The target is a bacterial thioredoxin: MVQLTRENFDEEVTEAVGRVLVDFWGPGCGPCRVMESVLEAVAARHPEVKVAQLDVAEHPDIAWAFRIVSVPTLLLFRDGVPVGEIVGAVPASRVEKLLAAA

The starting binder is a nanobody, numbered sequentially along its chain: EVQLVESGGGLVQAGGSLRLSCAASGFPVSSGTTYWYRQAPGKEREWVAAINRKGRTTYADSVKGRFTISRDNSKNTVYLQMNSLKPEDTAVYYCNVFRLGSNGRYEQYWGQGTQVTVSS

Predicted structure:
Amino acid sequence: MVQLTRENFDEEVTEAVGRVLVDFWGPGCGPCRVMESVLEAVAARHPEVKVAQLDVAEHPDIAWAFRIVSVPTLLLFRDGVPVGEIVGAVPASRVEKLLAAA
Amino acid sequence: EVQLVESGGGLVQAGGSLRLSCAASGFPVSSGTTYWYRQAPGKEREWVAAINRKGRTTYADSVKGRFTISRDNSKNTVYLQMNSLKPEDTAVYYCNVFRLGSNGRYEQYWGQGTQVTVSS
């Protein structure tokens, strides 16, 4: 999975063609570890979807800009536009539904 | 100081055209992605169009083929050309820029909006 920083966020997300699924996570977050495992499975099934992660403690400016108020939060971008969101840890089937709707 | 100012809204009959402007000051508008959003009374704000740093444009399905986003870097302005307007296009239109600021942190700016009213 792609690790997002201030250096690569535009290239990997706002300037990317297609779907980018961004996992906003933080240290000391048990549900974030659950969501990471879910996303590994989803990424394996959907190689056309870029799956990326952003540490909100290292990059609070990016989290703030997208109004991320809790972790984990999953944000789906399509062609650089935020188009869908899931708050909290969810099963892979919920993530699959988000991807299908985009 | 950093500002985004929308202009160009107004009252127009269905089938007509308007061009909205989003003039940026305090930063180069090409340094980030510019989004146009709109919000009708009692409805949630919806995305309309975007132009990224490389000039690639994207559109919501509801406006594709009727609206065109463009950028003029010499005027530090992003435009939204709206053709074949319909009453359902009636809304306050907002521009929003997401960019990496000179302080090394991402920033998001919003204008105050410009009203577009399309009469039948």

All structures and binding effects described here come from computation, not experiment.

## Candidate 1: L100R

Introduced into the starting binder, L100R is predicted to improve binding. In CDR3, the leucine only grazes target R6. The arginine lies against R6, hydrogen bonds to its backbone and forms a salt bridge with target E7, so its reach and charge probably suit this loop. The candidate becomes the incumbent.

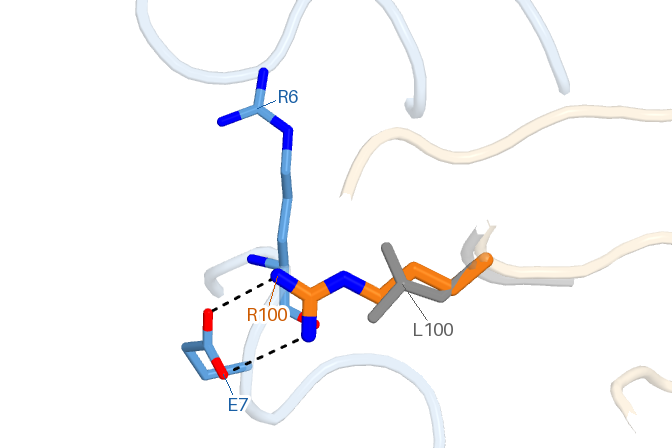
L100R beside target R6 and E7, with the old side chain gray, the new one orange and target residues blue. These views use one predicted model apiece and draw its polar contacts as dashes; a bond that most other predictions lack is treated as absent in the text.

## Candidate 2: Y35L

Swapped into the incumbent, Y35L sharply impairs predicted binding. The CDR1 tyrosine hydrogen bonds to the backbone of target G80 and rests on V81 and P82 in the adjoining strand. Leucine, shorter and without a hydroxyl, keeps only the V81 contact, which probably accounts for the decline. Y35 stays.

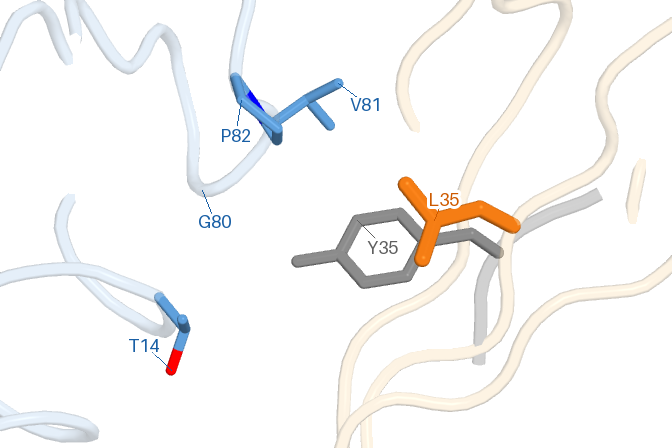
Y35L with target G80, V81 and P82.

## Candidate 3: N52R

The N52R variant is predicted to be about as strong a binder as the incumbent. In CDR2, asparagine touches only target E15. Arginine also contacts D79 and hydrogen bonds to the backbones of T14, A16 and D79. However, binder R56 loses its bond to A16, and binder R53 its salt bridge with E15. Gains and losses appear to cancel, and the incumbent stands.

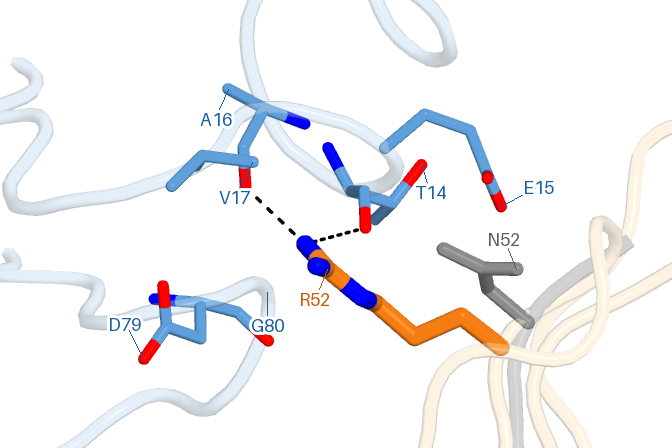
N52R with target T14, E15, A16 and D79.

## Candidate 4: F98W and G104D

Modelling places F98W with G104D far below the incumbent. In CDR3, F98 sits against a largely nonpolar patch formed by the target's helical residues F9, T14, A65 and F66, while G104 skims target R6. The variant yields no reliable bound structure. Tryptophan may be too bulky, or the loop may need glycine's flexibility, but the effects cannot be separated. Neither substitution is kept.

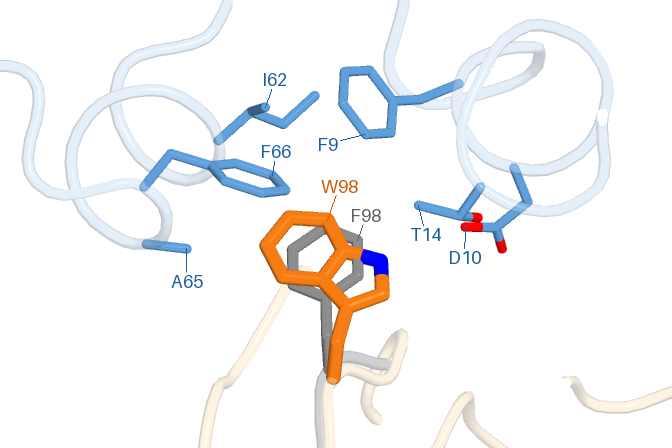
F98W with target F9, T14, A65 and F66.

## Candidate 5: N52R and R56S

Compared with the incumbent, N52R with R56S is predicted to bind better. R52 again bonds to the backbones of target T14, A16 and D79, and binder R53 and K54 gain backbone hydrogen bonds to target E15. S56 makes no lasting contact, whereas R56 reached target A16 and V17.

Since N52R alone brings no gain, R56S appears to help in its company, perhaps by relieving crowding and repulsion between two arginines near A16. Both substitutions enter the incumbent.

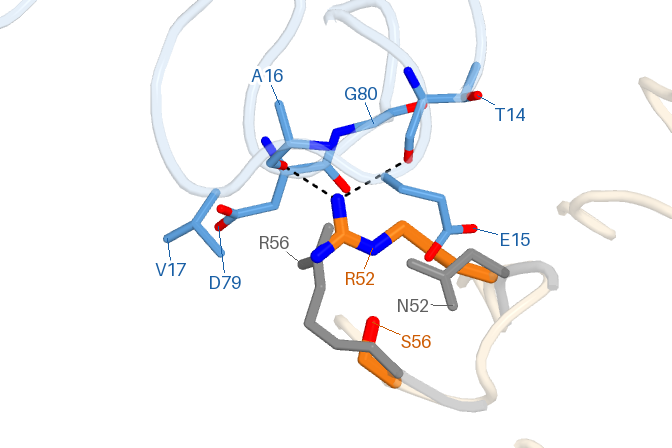
N52R and R56S with target T14, E15, A16, V17 and D79.

## Candidate 6: G101A

When introduced into this binder, G101A has essentially no effect on predicted binding. Neither residue at this CDR3 position makes persistent contact with the target, so the added methyl group seems to have little to gain or disturb. G101 remains.

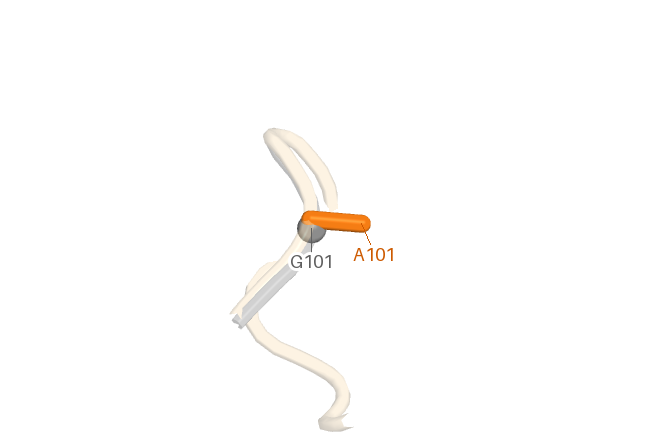
G101A, with no target residue near enough to be drawn.

## Candidate 7: Y106R

Placed in the incumbent, Y106R severely weakens modelled binding. This CDR3 tyrosine nestles against target R6, F9 and I62 and hydrogen bonds to the backbones of R6 and D10, while its own backbone bonds to D61. With arginine, no dependable complex emerges. A flexible, charged chain probably cannot replace a ring that combines packing with a well-placed hydroxyl. Y106 is retained.

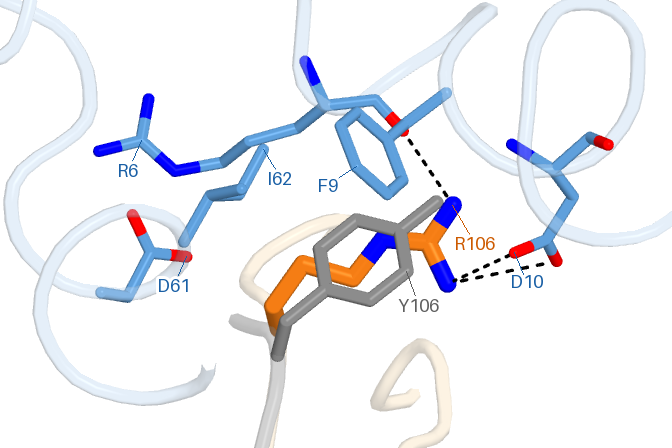
Y106R with target R6, F9, D10, D61 and I62.

## Candidate 8: F98Y

The F98Y variant is predicted to be a much weaker binder. Both rings touch target F9, T14, A65 and F66, so the contacts do not explain the difference. One possibility is that the hydroxyl is buried without a partner to compensate for lost water. F98 stays.

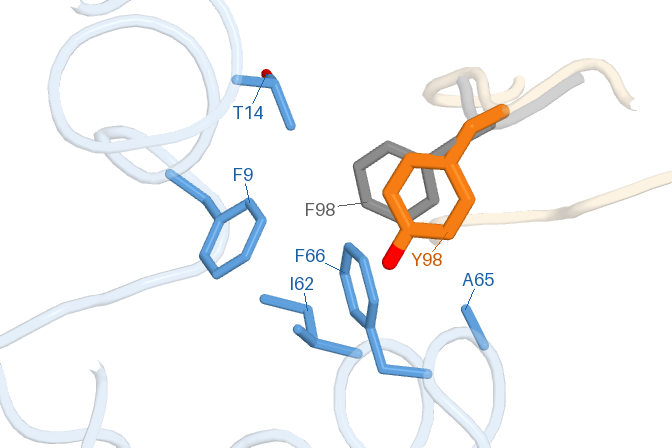
F98Y with target F9, T14, A65 and F66.

## Candidate 9: R52K

Prediction puts R52K below the incumbent. Lysine preserves the charge, the contacts with target E15 and D79, and the backbone bonds to A16 and D79, but misses the bond to T14. Arginine's broad guanidinium group probably spans more backbone carbonyls than a single amino group can. R52 is kept.

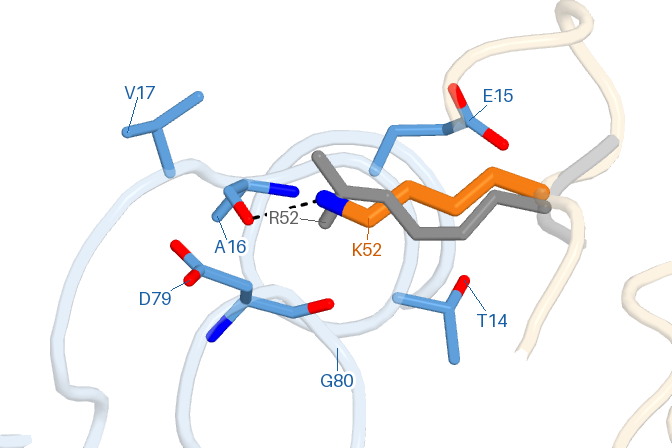
R52K with target T14, E15, A16 and D79.

## Candidate 10: R105H

The predicted binding of R105H is roughly equivalent to the incumbent's. In CDR3, R105 rests on target D61 but brings its positive charge close to target R6. The mostly neutral histidine touches both without that repulsion, although it may also be less attracted to D61. The substitution is not adopted.

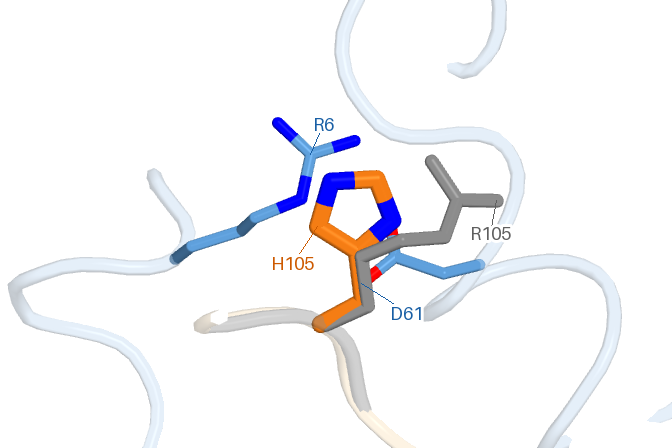
R105H with target R6 and D61.

## Candidate 11: R52N

Introduced into the incumbent, the reversion R52N is expected to impair binding. Asparagine keeps the contact with target E15 but forfeits the backbone bonds to T14, A16 and D79. Binder R53 regains its salt bridge with E15, evidently too little compensation. The benefit of candidate 5 therefore seems to require R52, which remains.

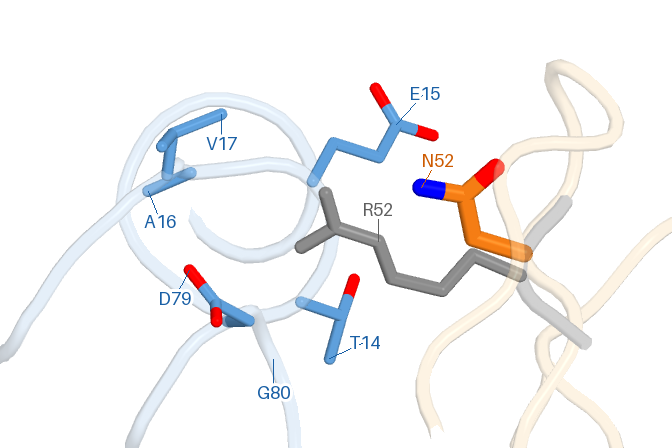
R52N with target T14, E15, A16 and D79.

## Candidate 12: K54Q

Swapped into the incumbent, K54Q greatly reduces predicted binding. This CDR2 lysine forms a salt bridge with target E11 and lies against E15, to which its backbone also hydrogen bonds. Glutamine still touches E15 but makes neither bond, suggesting that this acidic stretch favors a positive charge. K54 stays.

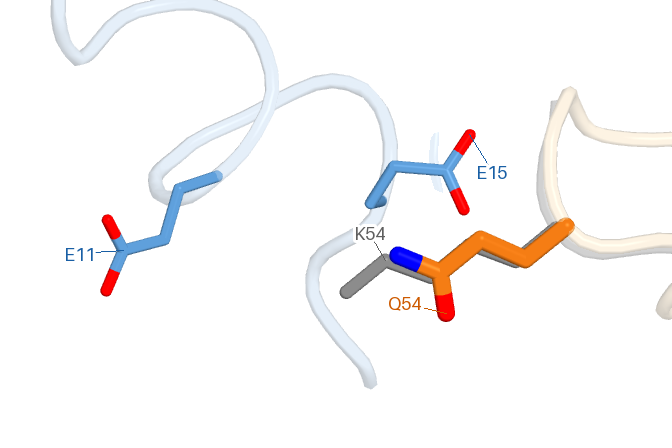
K54Q with target E11 and E15.

## Candidate 13: R53N

The R53N variant is modelled as by far the weaker binder. Asparagine retains this CDR2 position's backbone bond to target E15 but loses the salt bridge with D10, and binder K54 loses its own bond to E15. Again, a long, positive side chain appears to suit the acidic helix. R53 is retained.

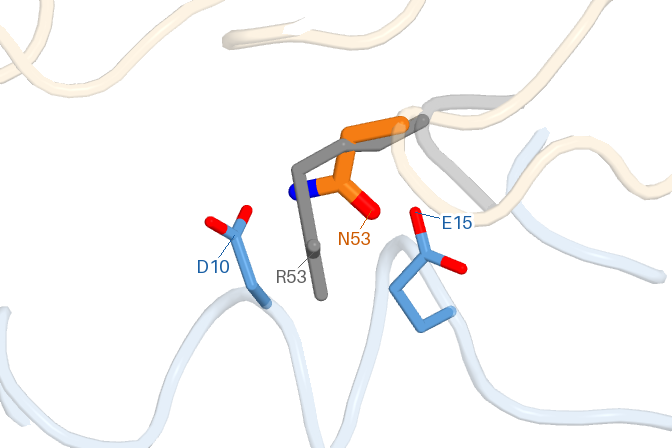
R53N with target D10 and E15.

## Candidate 14: R52N and R105K

Computation places R52N with R105K well below the incumbent. N52 again lacks the backbone bonds to target T14, A16 and D79. K105 still touches target D61 and no longer holds its charge near R6. The decline exceeds that of R52N alone, hinting at a further cost from lysine that the contacts leave unexplained. Both substitutions are discarded.

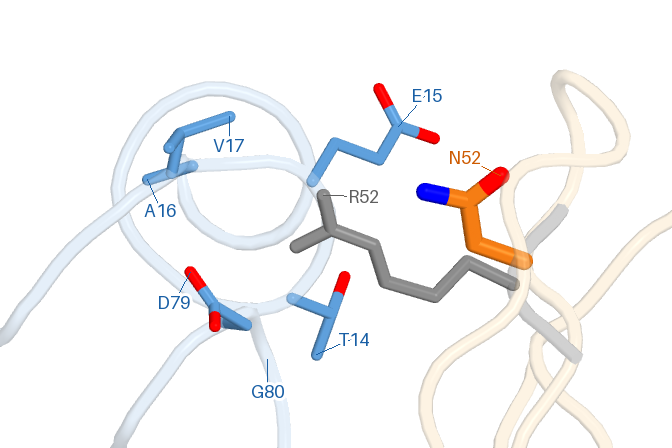
R52N with target T14, E15, A16 and D79.

## Candidate 15: F98L and R100F

Against the incumbent, F98L with R100F is predicted to bind far worse. Of the four target residues around F98, leucine reaches only F66. F100 touches target R6 but has neither arginine's bond to that backbone nor its salt bridge with E7. Either loss could matter, and their shares are unknown. The incumbent is unchanged.

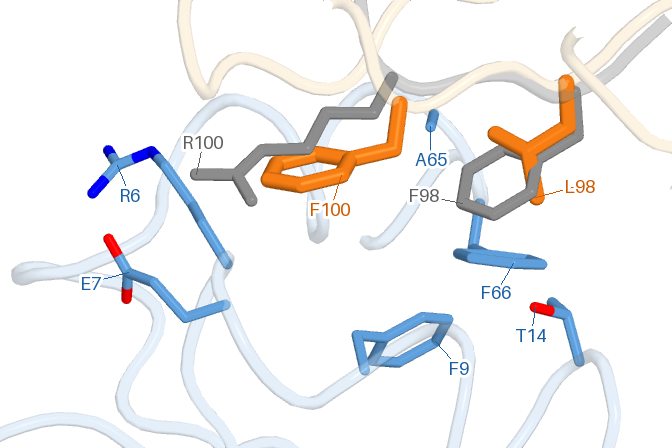
F98L and R100F with target R6, E7, F9, T14, A65 and F66.

## Candidate 16: Y35W

When introduced into this binder, Y35W strongly impairs predicted binding. Tryptophan keeps target P82 and reaches F66, but gives up V81 and the backbone bond to G80. Leucine also lacks that bond, so tyrosine's precisely placed hydroxyl probably matters more than hydrophobic bulk. Y35 remains.

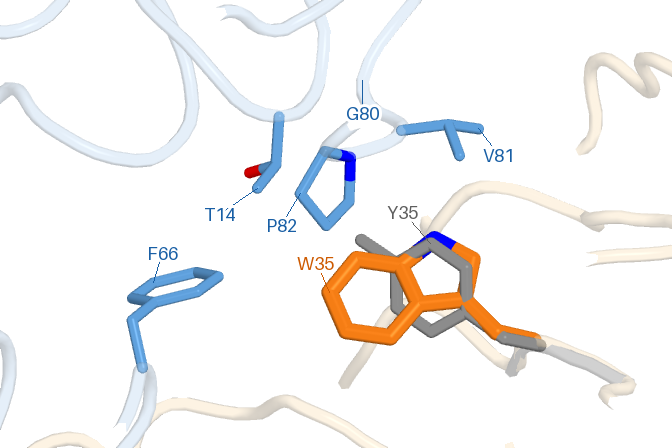
Y35W with target F66, G80, V81 and P82.

## Candidate 17: K54E and Y106R

Swapped in together, K54E and Y106R cause a large fall in predicted binding, and no credible complex is obtained. Glutamate would put a negative charge beside target E11 and E15, while arginine removes the ring lying against R6, F9 and I62. Y106R alone has the same result, so the effect of K54E cannot be read. Neither is carried forward.

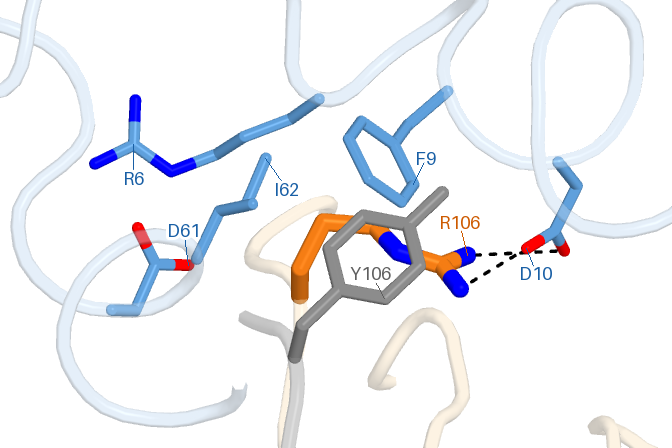
Y106R with target R6, F9, D10, D61 and I62.

## Candidate 18: Y106N

The Y106N variant is expected to be a far weaker binder, and its placement on the target is uncertain. Asparagine can hydrogen bond, but is probably too short to reach the backbones of target R6 and D10, and has no ring to cover F9 and I62. Y106 stays.

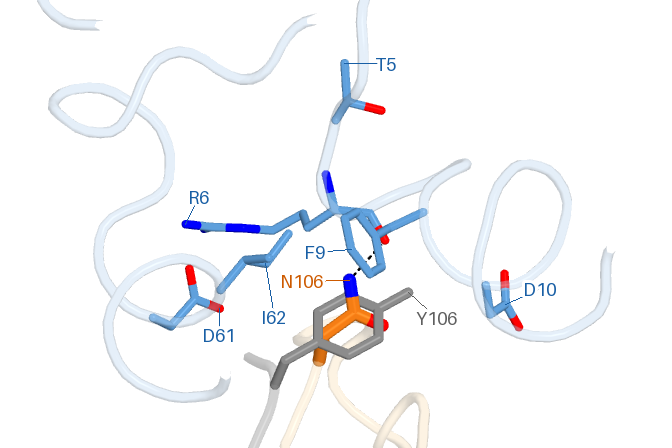
Y106N with target R6, F9, D10, D61 and I62.

## Candidate 19: Q108S

Modelling places Q108S above the incumbent. In CDR3, glutamine touches target A65 and hydrogen bonds to its backbone, whereas serine keeps only the touch. The contacts do not account for the gain, though a shorter side chain may give up less flexibility on binding. The candidate becomes the incumbent.

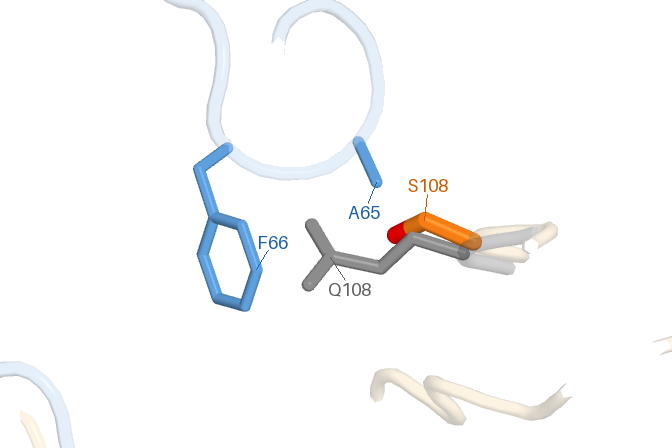
Q108S with target A65 and F66.

## The resulting design

The best design carries N52R, R56S, L100R and Q108S. It is predicted to bind far better than the starting nanobody, with a confidently modelled interface.

Its sequence is: EVQLVESGGGLVQAGGSLRLSCAASGFPVSSGTTYWYRQAPGKEREWVAAIRRKGSTTYADSVKGRFTISRDNSKNTVYLQMNSLKPEDTAVYYCNVFRRGSNGRYESYWGQGTQVTVSS

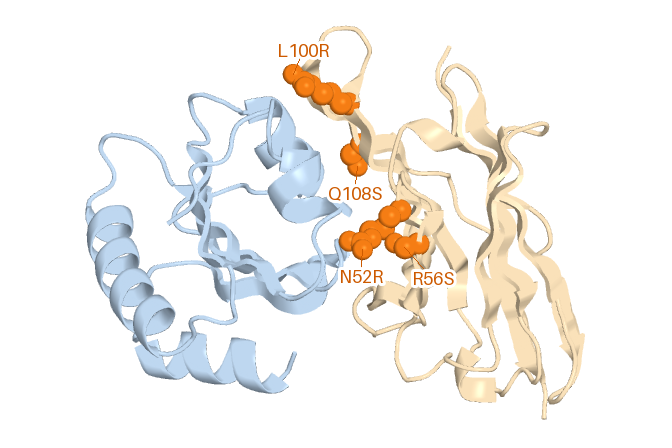
The final complex, with the target pale blue, the binder pale orange and the substituted side chains as orange spheres.

## What this target wants

The predictions favor three specific aromatic residues on the binder. Y35 bonds to the backbone of target G80 and covers V81 and P82, with binder W47 also touching V81. F98 fits against target F9, T14, A65 and F66. Y106 packs beside target F9 and I62 while bonding to the backbones of R6 and D10.

Around these, the predictions favor long, positive side chains. Binder R52 engages the target backbone at T14, A16 and D79, R53 and K54 face the acidic stretch around D10 and E15, and R100 pairs with E7. Serine is preferred at binder position 108 and, alongside R52, at 56. Positions 101 and 105 tolerate alanine and histidine, respectively, without gain.

The changes to avoid, on these predictions, are replacing the three aromatics, even with similar rings, neutralizing binder positions 53 or 54, and shortening R52, even to lysine.